Designing an antibody against a HicB family protein

A phenylalanine on a helix rich in acidic residues is the landmark of this binding site. The target is a HicB family protein from Solidesulfovibrio magneticus, possibly a single domain of it, and the binder is an antibody Fv. All structures and binding outcomes here come from computation, not from experiment.

Target sequence: MKYKDFIGEFEYDAEAKFFHGRVVNIRDTVTFEGASASELEQALTDSVEDYLEFCRDLGREPDKPFSGKFN

Starting design: VH: EVQLQQSGPELVRPGASMKISCKASGYRFRNFEMNWVKQSHGKNLEWIGLIKYYYGRTSYNQKFKGKATLTVDKSSSTAYMELLSLTSEDSAVYYCARVFIFRPSSLSAIYWGQGTTLTVSS VL: QAVVTQESALTTSPGETVTLTCRSSTGAVADGYAANWVQEKPDHLFTGLIGGTSNRIPGVPARFSGSLIGDKAALTITGAQTEDEAIYFCALITINYMVFGGGTKLTVL

Computed backbone of the complex, before any changes:
């Protein structure tokens, strides 16, 4: 799944009965969690936006998503 | 600015339970961890545990398992810590702290509440 | 668990540069931790200064900077001021826990 060129991958934790995800195309660790596909999409969006806001607050550039697919 | 407002000071008897609240405001961060810290006599700081906002998942310092219970009310942006079976050793100042960490980068920050003084009568 | 060691006390004068250090018992601070510096002023007033080893928190005066010196994290105050008299804690943070140093009492005379 994808948000603003950030690519999220996730796996199911059967013991916890939830999905744990991470953004895989940046060096910084951005994670997200959800119990459904729709929750995971929202959680990815929220976690990426929080990461971007945090970087702005610190005056730091966020990691650029690795991609060869756009302009 | 991020603001954390904690509930006021408490004086309680041994054996009682109490709940400290921590209301977050100032940012619309949706995916955060609320951490709780004890400052005992002699200024030592001890990490009690954290709670993740979205699922309410918790992680505790082993020392505080069975002593502290962490919860969150998402609708009011308020985190809670309940302390059980209070003794004079629980007399301390307790802080909530909103922590952001993005690894392996050096990105992190701690935003502190004003503290809640707990006095357990001897 | 890691034991975090800081100087117990340091004395400086207004206008001088002072450096506080933070060491982990488990090895280099950069290996596994985000180092944070926190100021405690009288009546338990805690303010975050530095996050992620070197990132100044918004609103923190530019005289505060964070770095690594060898295996240690360092907080440097360039041109100390009298209002900088405080206790400074190092916090070493992972996703699942944090651990604090004993704090450094900075006196500015």
């Amino acid at each position: 799944m994808k948000y603003k060129d950030f690519i999220g991958e996730f796996e199911y934790d059967a013991e916890a009965k939830f999905f744990h995800g991470r953004v895989v195309n940046i060096r910084d660790t951005v994670t997200f969690e959800g119990a459904s596909a729709s929750e995971l999409e929202q959680a990815l969006t929220d976690s990426v936006e929080d990461y971007l806001e945090f970087c702005r607050d610190l005056g730091r550039e966020p990691d650029k998503p690795f991609s060869g697919k756009f302009n | 600015e991020v603001q954390l407002q904690q509930s006021g000071p408490e004086l309680v008897r041994p054996g009682a339970s109490m709940k400290i609240s921590c209301k977050a405001s100032g940012y619309r961060f949706r995916n955060f961890e609320m951490n709780w810290v004890k400052q005992s006599h002699g200024k030592n700081l001890e990490w009690i545990g954290l709670i993740k906002y979205y699922y309410g998942r918790t992680s505790y310092n082993q020392k505080f398992k069975g002593k502290a219970t962490l919860t969150v009310d998402k609708s009011s942006s308020t985190a809670y810590m309940e302390l059980l079976s209070l003794t004079s050793e629980d007399s301390a100042v307790y802080y909530c702290a909103r922590v952001f960490i993005f690894r392996p980068s050096s990105l992190s920050a701690i935003y502190w509440g004003q503290g809640t003084t707990l006095t357990v009568s001897s | 668990q890691a034991v975090v060691t800081q100087e117990s006390a340091l004395t400086t004068s207004p206008g001088e540069t002072v450096t506080l250090t933070c060491r982990s018992s488990t090895g280099a601070v950069a290996d596994g931790y985000a180092a944070n510096w926190v100021q405690e002023k009288p009546d338990h007033l805690f303010t975050g200064l530095i996050g992620g080893t070197s990132n100044r928190i918004p609103g923190v005066p530019a005289r505060f900077s964070g770095s690594l010196i060898g295996d240690k994290a360092a907080l440097t105050i360039t041109g100390a001021q009298t209002e900088d008299e405080a206790i400074y804690f190092c916090a070493l943070i992972t996703i699942n826990y944090m651990v604090f140093g004993g704090g450094t009492k900075l006196t500015v005379l």

Antibody residues are marked HC (heavy chain) or LC (light chain) and numbered sequentially along each chain, while unmarked residues belong to the target. Each mutant is compared with the parent, meaning the best design so far.

At the start, HC Phe100, HC Phe102, HC Leu107 and HC Ala109 of CDR-H3 gather around the target's Phe54. CDR-H1 makes polar contacts with Asp46, Ser47 and Asp57, CDR-H2 lies against the strands bearing Phe18 and Glu33, and CDR-L2 meets Asp57 and Leu58.

1. What happens on swapping HC Phe102 to Tyr in CDR-H3? Predicted affinity is higher, and this mutant becomes the parent. Both rings rest against Val30, Tyr51 and Phe54. Elsewhere, HC Asn31 gains packing against Ser47, and the backbone of HC Ser105 forms a hydrogen bond with Asp28. The added hydroxyl has no evident partner, so the benefit may come from small adjustments around a ring that still fits.

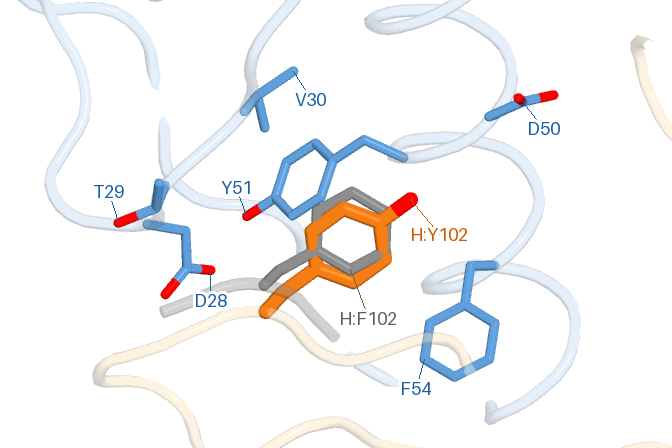
HC Phe102 to Tyr is shown near Val30, Tyr51 and Phe54, with the old side chain in gray, the new one in orange and target residues in blue. These views use one predicted model apiece and draw its polar contacts as dashes; only those that persist from model to model count as bonds in the text.

2. How does the neighboring swap, HC Arg103 to Asn, fare? It comes out ahead in the prediction and is carried forward. The arginine used its backbone to hydrogen-bond with Thr29, whereas the asparagine bonds with Asp28, and HC Tyr102 takes up a backbone-to-backbone bond with Thr29. HC Pro104 loses contact with Arg27 and Asp28, and HC Ser105 gives up its bond. A short amide probably suits this target loop by reaching Asp28 while leaving the backbones paired.

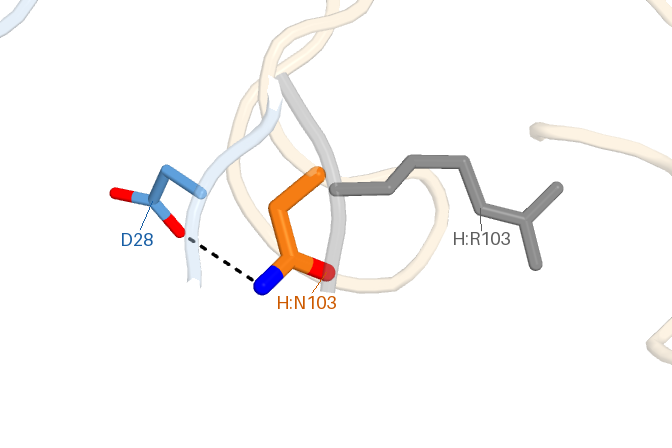
HC Arg103 to Asn is shown beside Asp28.

3. What does HC Arg28 to Ser do in CDR-H1? The swap is predicted to be harmless but brings no gain, so the parent stays. Arginine lay along Asp46, Glu49 and Asp50, forming salt bridges with Asp50 and Glu53. Serine loses those bridges, hydrogen-bonds with Asp46 and keeps the backbone bond to Asp50, while HC Arg30 leaves Ala43. The bridges seem to add little, as is common for charge pairs exposed to water.

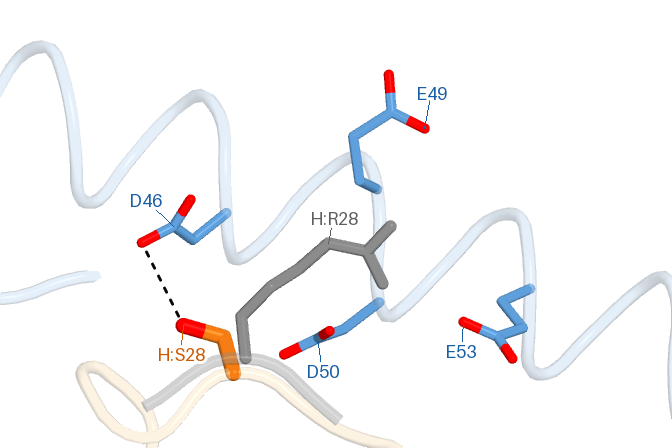
HC Arg28 to Ser is shown with Asp46, Glu49, Asp50 and Glu53.

4. And HC Arg28 to His? Predicted affinity is about level, and the parent is unchanged. Histidine sits against Asp46 and Asp50 and bonds to Asp50 through both side chain and backbone. Arginine, serine and histidine all preserve that backbone bond, which may matter more than a positive charge.

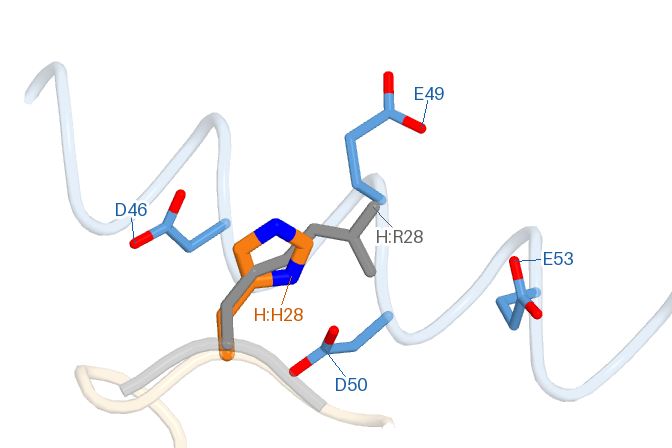
HC Arg28 to His is shown against Asp46, Glu49, Asp50 and Glu53.

5. What follows from HC Arg30 to Gln, also in CDR-H1? The mutant ties with the parent in silico and is not kept. Arginine hydrogen-bonded with Gln42 and lay against it and Ala43, whereas glutamine only grazes Asp46. HC Ser106 gains a bond to Arg60. Either the lost contacts are worth little or the new bond offsets them.

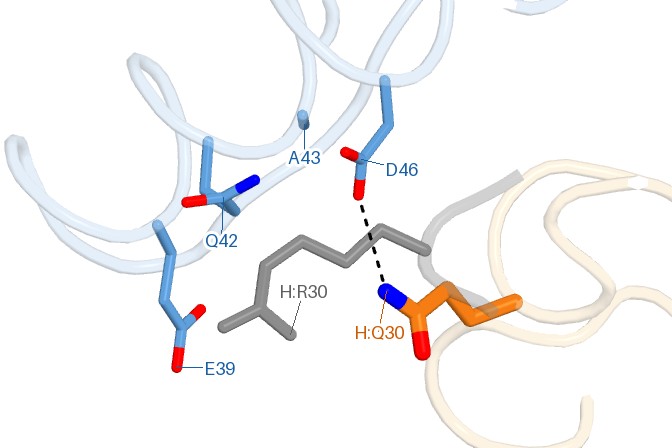
HC Arg30 to Gln is shown near Glu39, Gln42, Ala43 and Asp46.

6. What is the combined effect of HC Arg28 to Asp, HC Leu107 to Met and LC Ile57 to Glu? Predicted affinity is much lower, and the parent stands. The antibody adopts a different pose in which none of the new residues holds a lasting contact. Gone are the arginine's bonds along the helix, the leucine's packing against Phe54 and Arg60, and the CDR-L2 isoleucine's light touch on Leu58. Two added acids may be repelled by this acidic surface, but no single swap can be blamed.

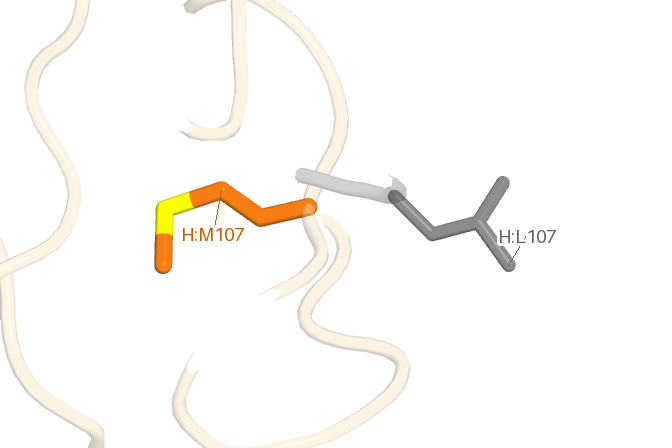
HC Leu107 to Met is shown with the old binder laid onto the new pose and no target residue close enough to draw.

7. How does CDR-H3 respond to HC Ser106 to Pro? The mutant underperforms by a wide margin in silico and is dropped. Serine only brushed Arg60, and proline makes no stable contact. The pose shifts: HC Tyr102 loses its backbone bond with Thr29, HC Arg30 moves from Gln42 and Ala43 to Asp50, and the HC Asn31 backbone bonds with Asp50. Proline restricts the backbone and lacks an amide hydrogen, so it plausibly distorts the loop.

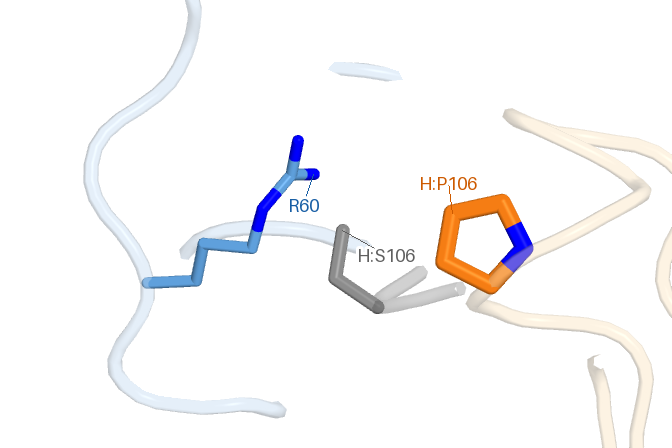
HC Ser106 to Pro is shown with Arg60.

8. What comes of HC Tyr54 to Asp in CDR-H2? It is predicted to be harmful, so the tyrosine stays. The ring covered Phe18 and Gly34, while aspartate finds no lasting partner. HC Arg30 also loses Gln42 and Ala43, although HC Tyr27 gains Glu53 and HC Asn31 bonds to the Ala43 backbone. A short acid is probably a poor cover for this nonpolar patch near Glu33 and Glu39.

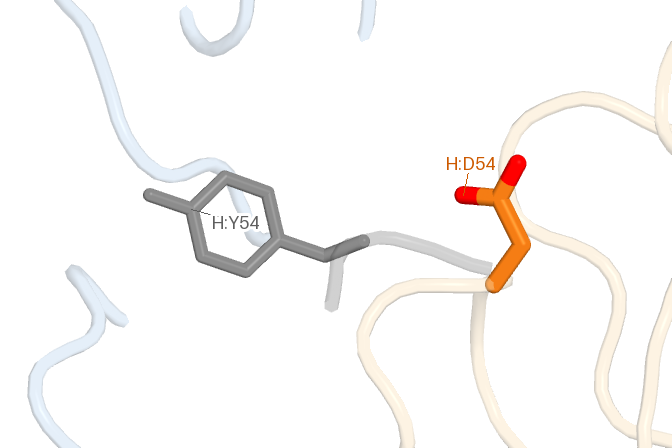
HC Tyr54 to Asp is shown with the old binder laid onto the new pose and no target residue within drawing range.

9. How do HC Asn31 to Ala, HC Leu107 to Trp and HC Tyr111 to Met perform together? They come out far behind in the prediction, and none is kept. In the parent, the asparagine bonds with Asp50, the leucine meets Phe54 and Arg60, and the tyrosine leans on Phe54. The mutant cannot be placed reliably on the target. Changing two neighbors of Phe54 is a plausible cause, but the three effects cannot be separated.

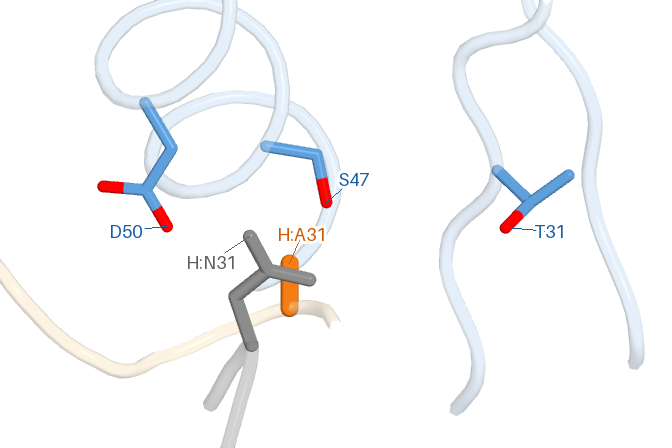
HC Asn31 to Ala is shown with the target's Thr31, Ser47 and Asp50.

10. What about HC Arg30 to Thr? Predicted affinity hardly moves, and the parent remains. Threonine keeps the contact with Ala43 and trades the bond to Gln42 for one to Asp46, while HC Tyr54 picks up Glu33. Together with the glutamine result, this suggests that the position accepts polar side chains of varied length.

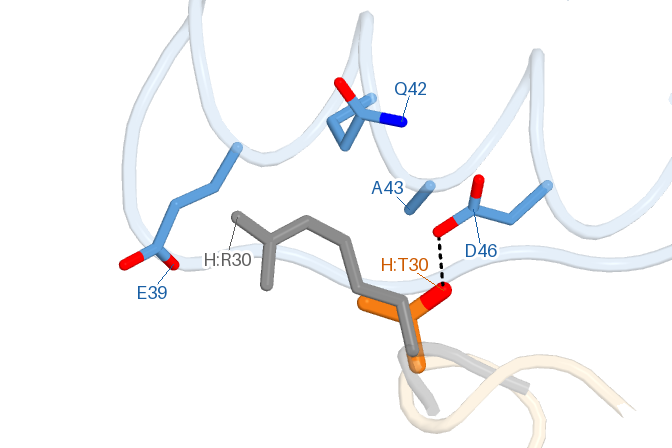
HC Arg30 to Thr is shown alongside Glu39, Gln42, Ala43 and Asp46.

11. What does HC Tyr102 to Trp bring? Predicted affinity is lower, so tyrosine is retained. Tryptophan keeps the backbone bond with Thr29 and the packing against Val30, Tyr51 and Phe54, and HC Leu107 even gains Leu58. These contacts do not explain the decline, though the larger ring may fit less comfortably.

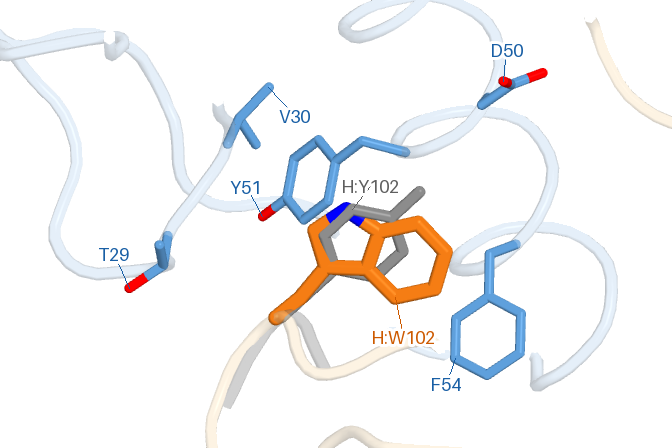
HC Tyr102 to Trp is shown among Thr29, Val30, Asp50, Tyr51 and Phe54.

12. How does HC Tyr111 to Arg, at the end of CDR-H3, compare? It is predicted to be very harmful and is discarded. Tyrosine rested on Phe54, whereas arginine only skims Asp57, and a new bond from HC Asn31 to the Ala43 backbone does not compensate. Even on an acidic helix, a positive charge appears to be a poor trade for a ring beside Phe54.

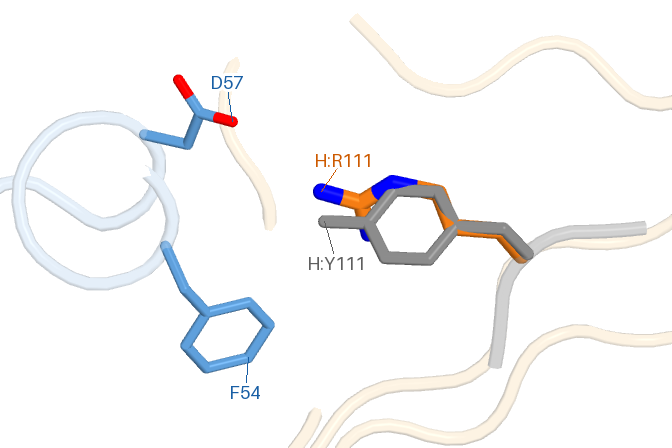
HC Tyr111 to Arg is shown near Phe54 and Asp57.

13. What results from combining HC Arg28 to Ser, HC Glu33 to Asp and HC Ser106 to Asn? The mutant outperforms the parent in silico and replaces it with all three swaps. Serine again gives up the salt bridges but keeps Asp46 and the backbone bond to Asp50. HC position 33, in CDR-H1, has no lasting target contact with either acid. Asparagine turns a faint touch on Arg60 into a hydrogen bond. HC Tyr27 gains packing against Glu53 and Phe54 and a bond to Asp57, while HC Arg30 loses its packing against Gln42. The serine swap was neutral alone, so the gain probably involves the other two or the combination.

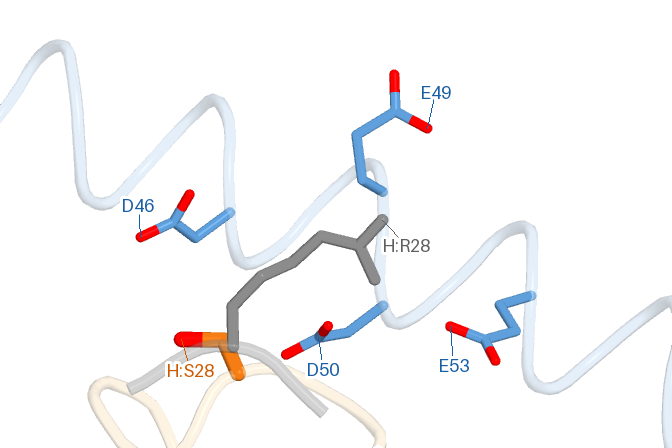
HC Arg28 to Ser is shown beside Asp46, Glu49, Asp50 and Glu53.

14. Where do HC Tyr27 to Leu, HC Arg57 to Thr and HC Tyr111 to Met lead? Predicted affinity is far lower, and the parent stays. HC Tyr27 spanned Asp50, Glu53 and Phe54 and bonded with Asp57, but leucine reaches only Asp50. Threonine loses the arginine's contacts with Ala16 and Phe18, and methionine loses Phe54. HC Ser28 also releases Asp50 and HC Tyr54 leaves Glu39, though HC Tyr55 gains Ala16. Removing two rings from Phe54 is a likely cause, although neither swap is tested alone.

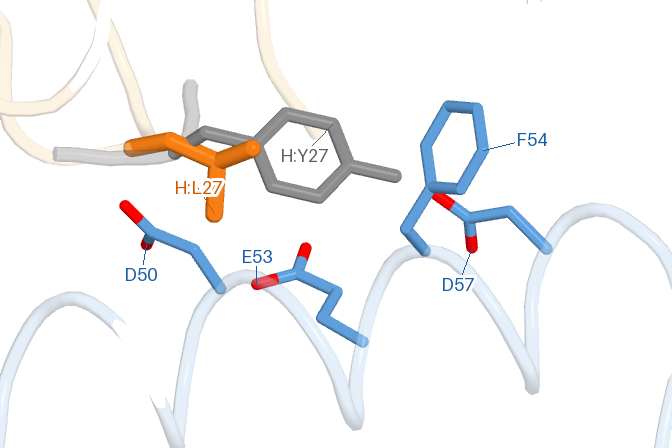
HC Tyr27 to Leu is shown with Asp50, Glu53, Phe54 and Asp57.

15. What of HC Tyr27 to Phe, HC Arg30 to Asn and HC Ser108 to Ala together? This mutant falls far behind in the prediction and is set aside. The pose shifts, and phenylalanine holds none of the tyrosine's contacts. Asparagine exchanges Ala43 packing and an Asp46 salt bridge for a backbone bond to Asp50, while alanine in CDR-H3 loses slight contacts with Phe54 and Leu58. HC Ser28 loses its Asp50 bond, and HC Tyr54 moves from Glu39 to Asp46. The missing hydroxyl may have anchored CDR-H1 to Asp57, but the other swaps could contribute.

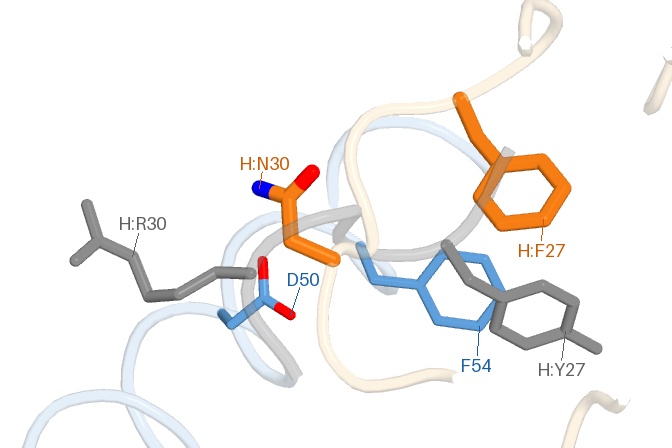
HC Tyr27 to Phe and HC Arg30 to Asn are shown near Asp50 and Phe54, with the old binder laid onto the new pose.

16. How does HC Tyr111 to Trp fare? It is predicted to be harmless, with no advantage, so tyrosine stays. Tryptophan touches Phe54 and Leu58 only lightly, where tyrosine packed against Phe54. Set beside the arginine result, this suggests that an uncharged aromatic side chain matters more here than exact packing.

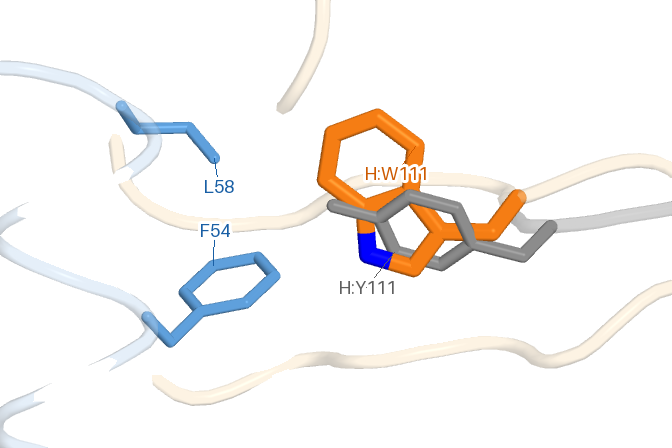
HC Tyr111 to Trp is shown with Phe54 and Leu58.

17. What is the effect of HC Leu107 to Tyr? The mutant underperforms heavily in silico, and leucine is kept. In this parent, leucine nestles among Tyr51, Phe54, Cys55, Leu58 and Arg60. With tyrosine, no dependable pose emerges. The mostly nonpolar hollow probably suits a compact, branched side chain better than a long ring with a polar tip.

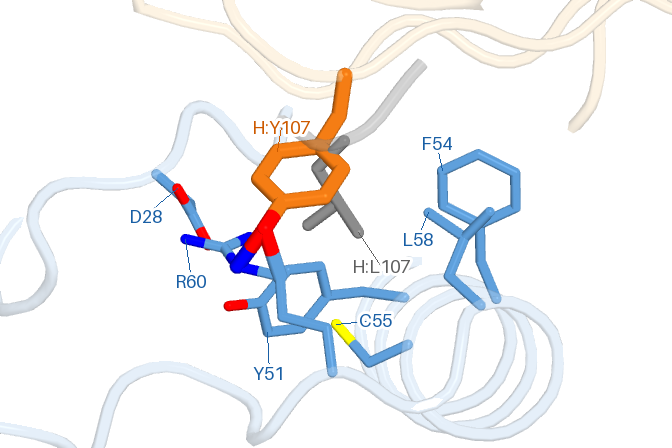
HC Leu107 to Tyr is shown among Asp28, Tyr51, Phe54, Cys55, Leu58 and Arg60.

18. What happens with HC Arg57 to Gly in CDR-H2? Predicted affinity is essentially unchanged, and the parent stands. Glycine gives up the contacts with Ala16 and Phe18, which therefore seem dispensable. This also points toward the two tyrosine swaps as the source of the loss in mutant 14.

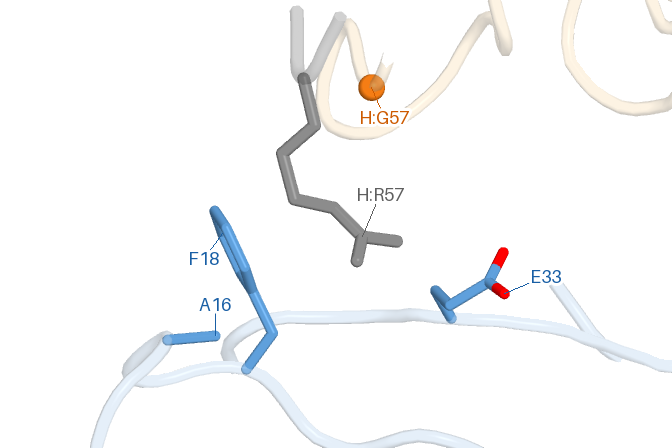
HC Arg57 to Gly is shown near Ala16, Phe18 and Glu33.

The best design overall is mutant 13, which carries HC Arg28 to Ser, HC Glu33 to Asp, HC Phe102 to Tyr, HC Arg103 to Asn and HC Ser106 to Asn. Its interface is modelled with confidence, and its predicted affinity is far higher than that of the starting design.

Final design: VH: EVQLQQSGPELVRPGASMKISCKASGYSFRNFDMNWVKQSHGKNLEWIGLIKYYYGRTSYNQKFKGKATLTVDKSSSTAYMELLSLTSEDSAVYYCARVFIYNPSNLSAIYWGQGTTLTVSS VL: QAVVTQESALTTSPGETVTLTCRSSTGAVADGYAANWVQEKPDHLFTGLIGGTSNRIPGVPARFSGSLIGDKAALTITGAQTEDEAIYFCALITINYMVFGGGTKLTVL

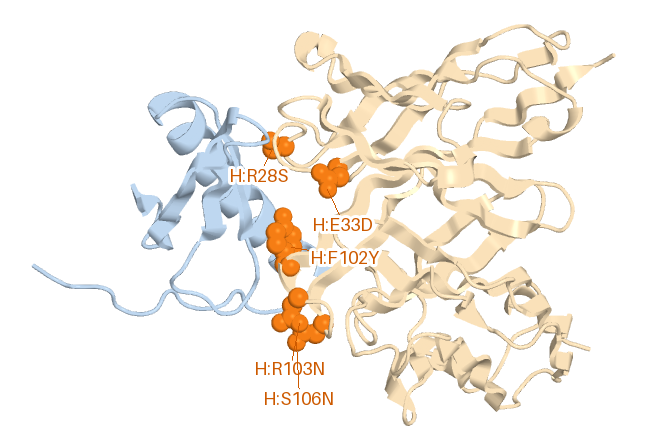
The whole final complex is shown with the target in pale blue, the binder in pale orange and the side chains that differ from the start as orange spheres.

The predictions favor a binder that encloses the target's Phe54 with nonpolar and aromatic side chains: HC Tyr27, HC Phe100, HC Tyr102, HC Leu107, HC Ala109 and HC Tyr111. Tyrosine is the preferred ring at HC 102, leucine fits HC 107, and either tyrosine or tryptophan serves at HC 111. HC Tyr54 and HC Tyr55 cover a second patch around Phe18, Gly34 and Ala35.

Around this core, the predictions favor neutral hydrogen-bonding groups, with HC Asn103 reaching Asp28. HC Asn106 to Arg60 and HC Tyr27 to Asp57 fit the same pattern, though their support comes only from combined swaps. The arginines at HC 28, 30 and 57 can each be replaced at little predicted cost, despite the acidic target. The predictions advise against tryptophan at HC 102, proline at HC 106, tyrosine at HC 107, and a charge in place of a ring, as with aspartate at HC 54 or arginine at HC 111.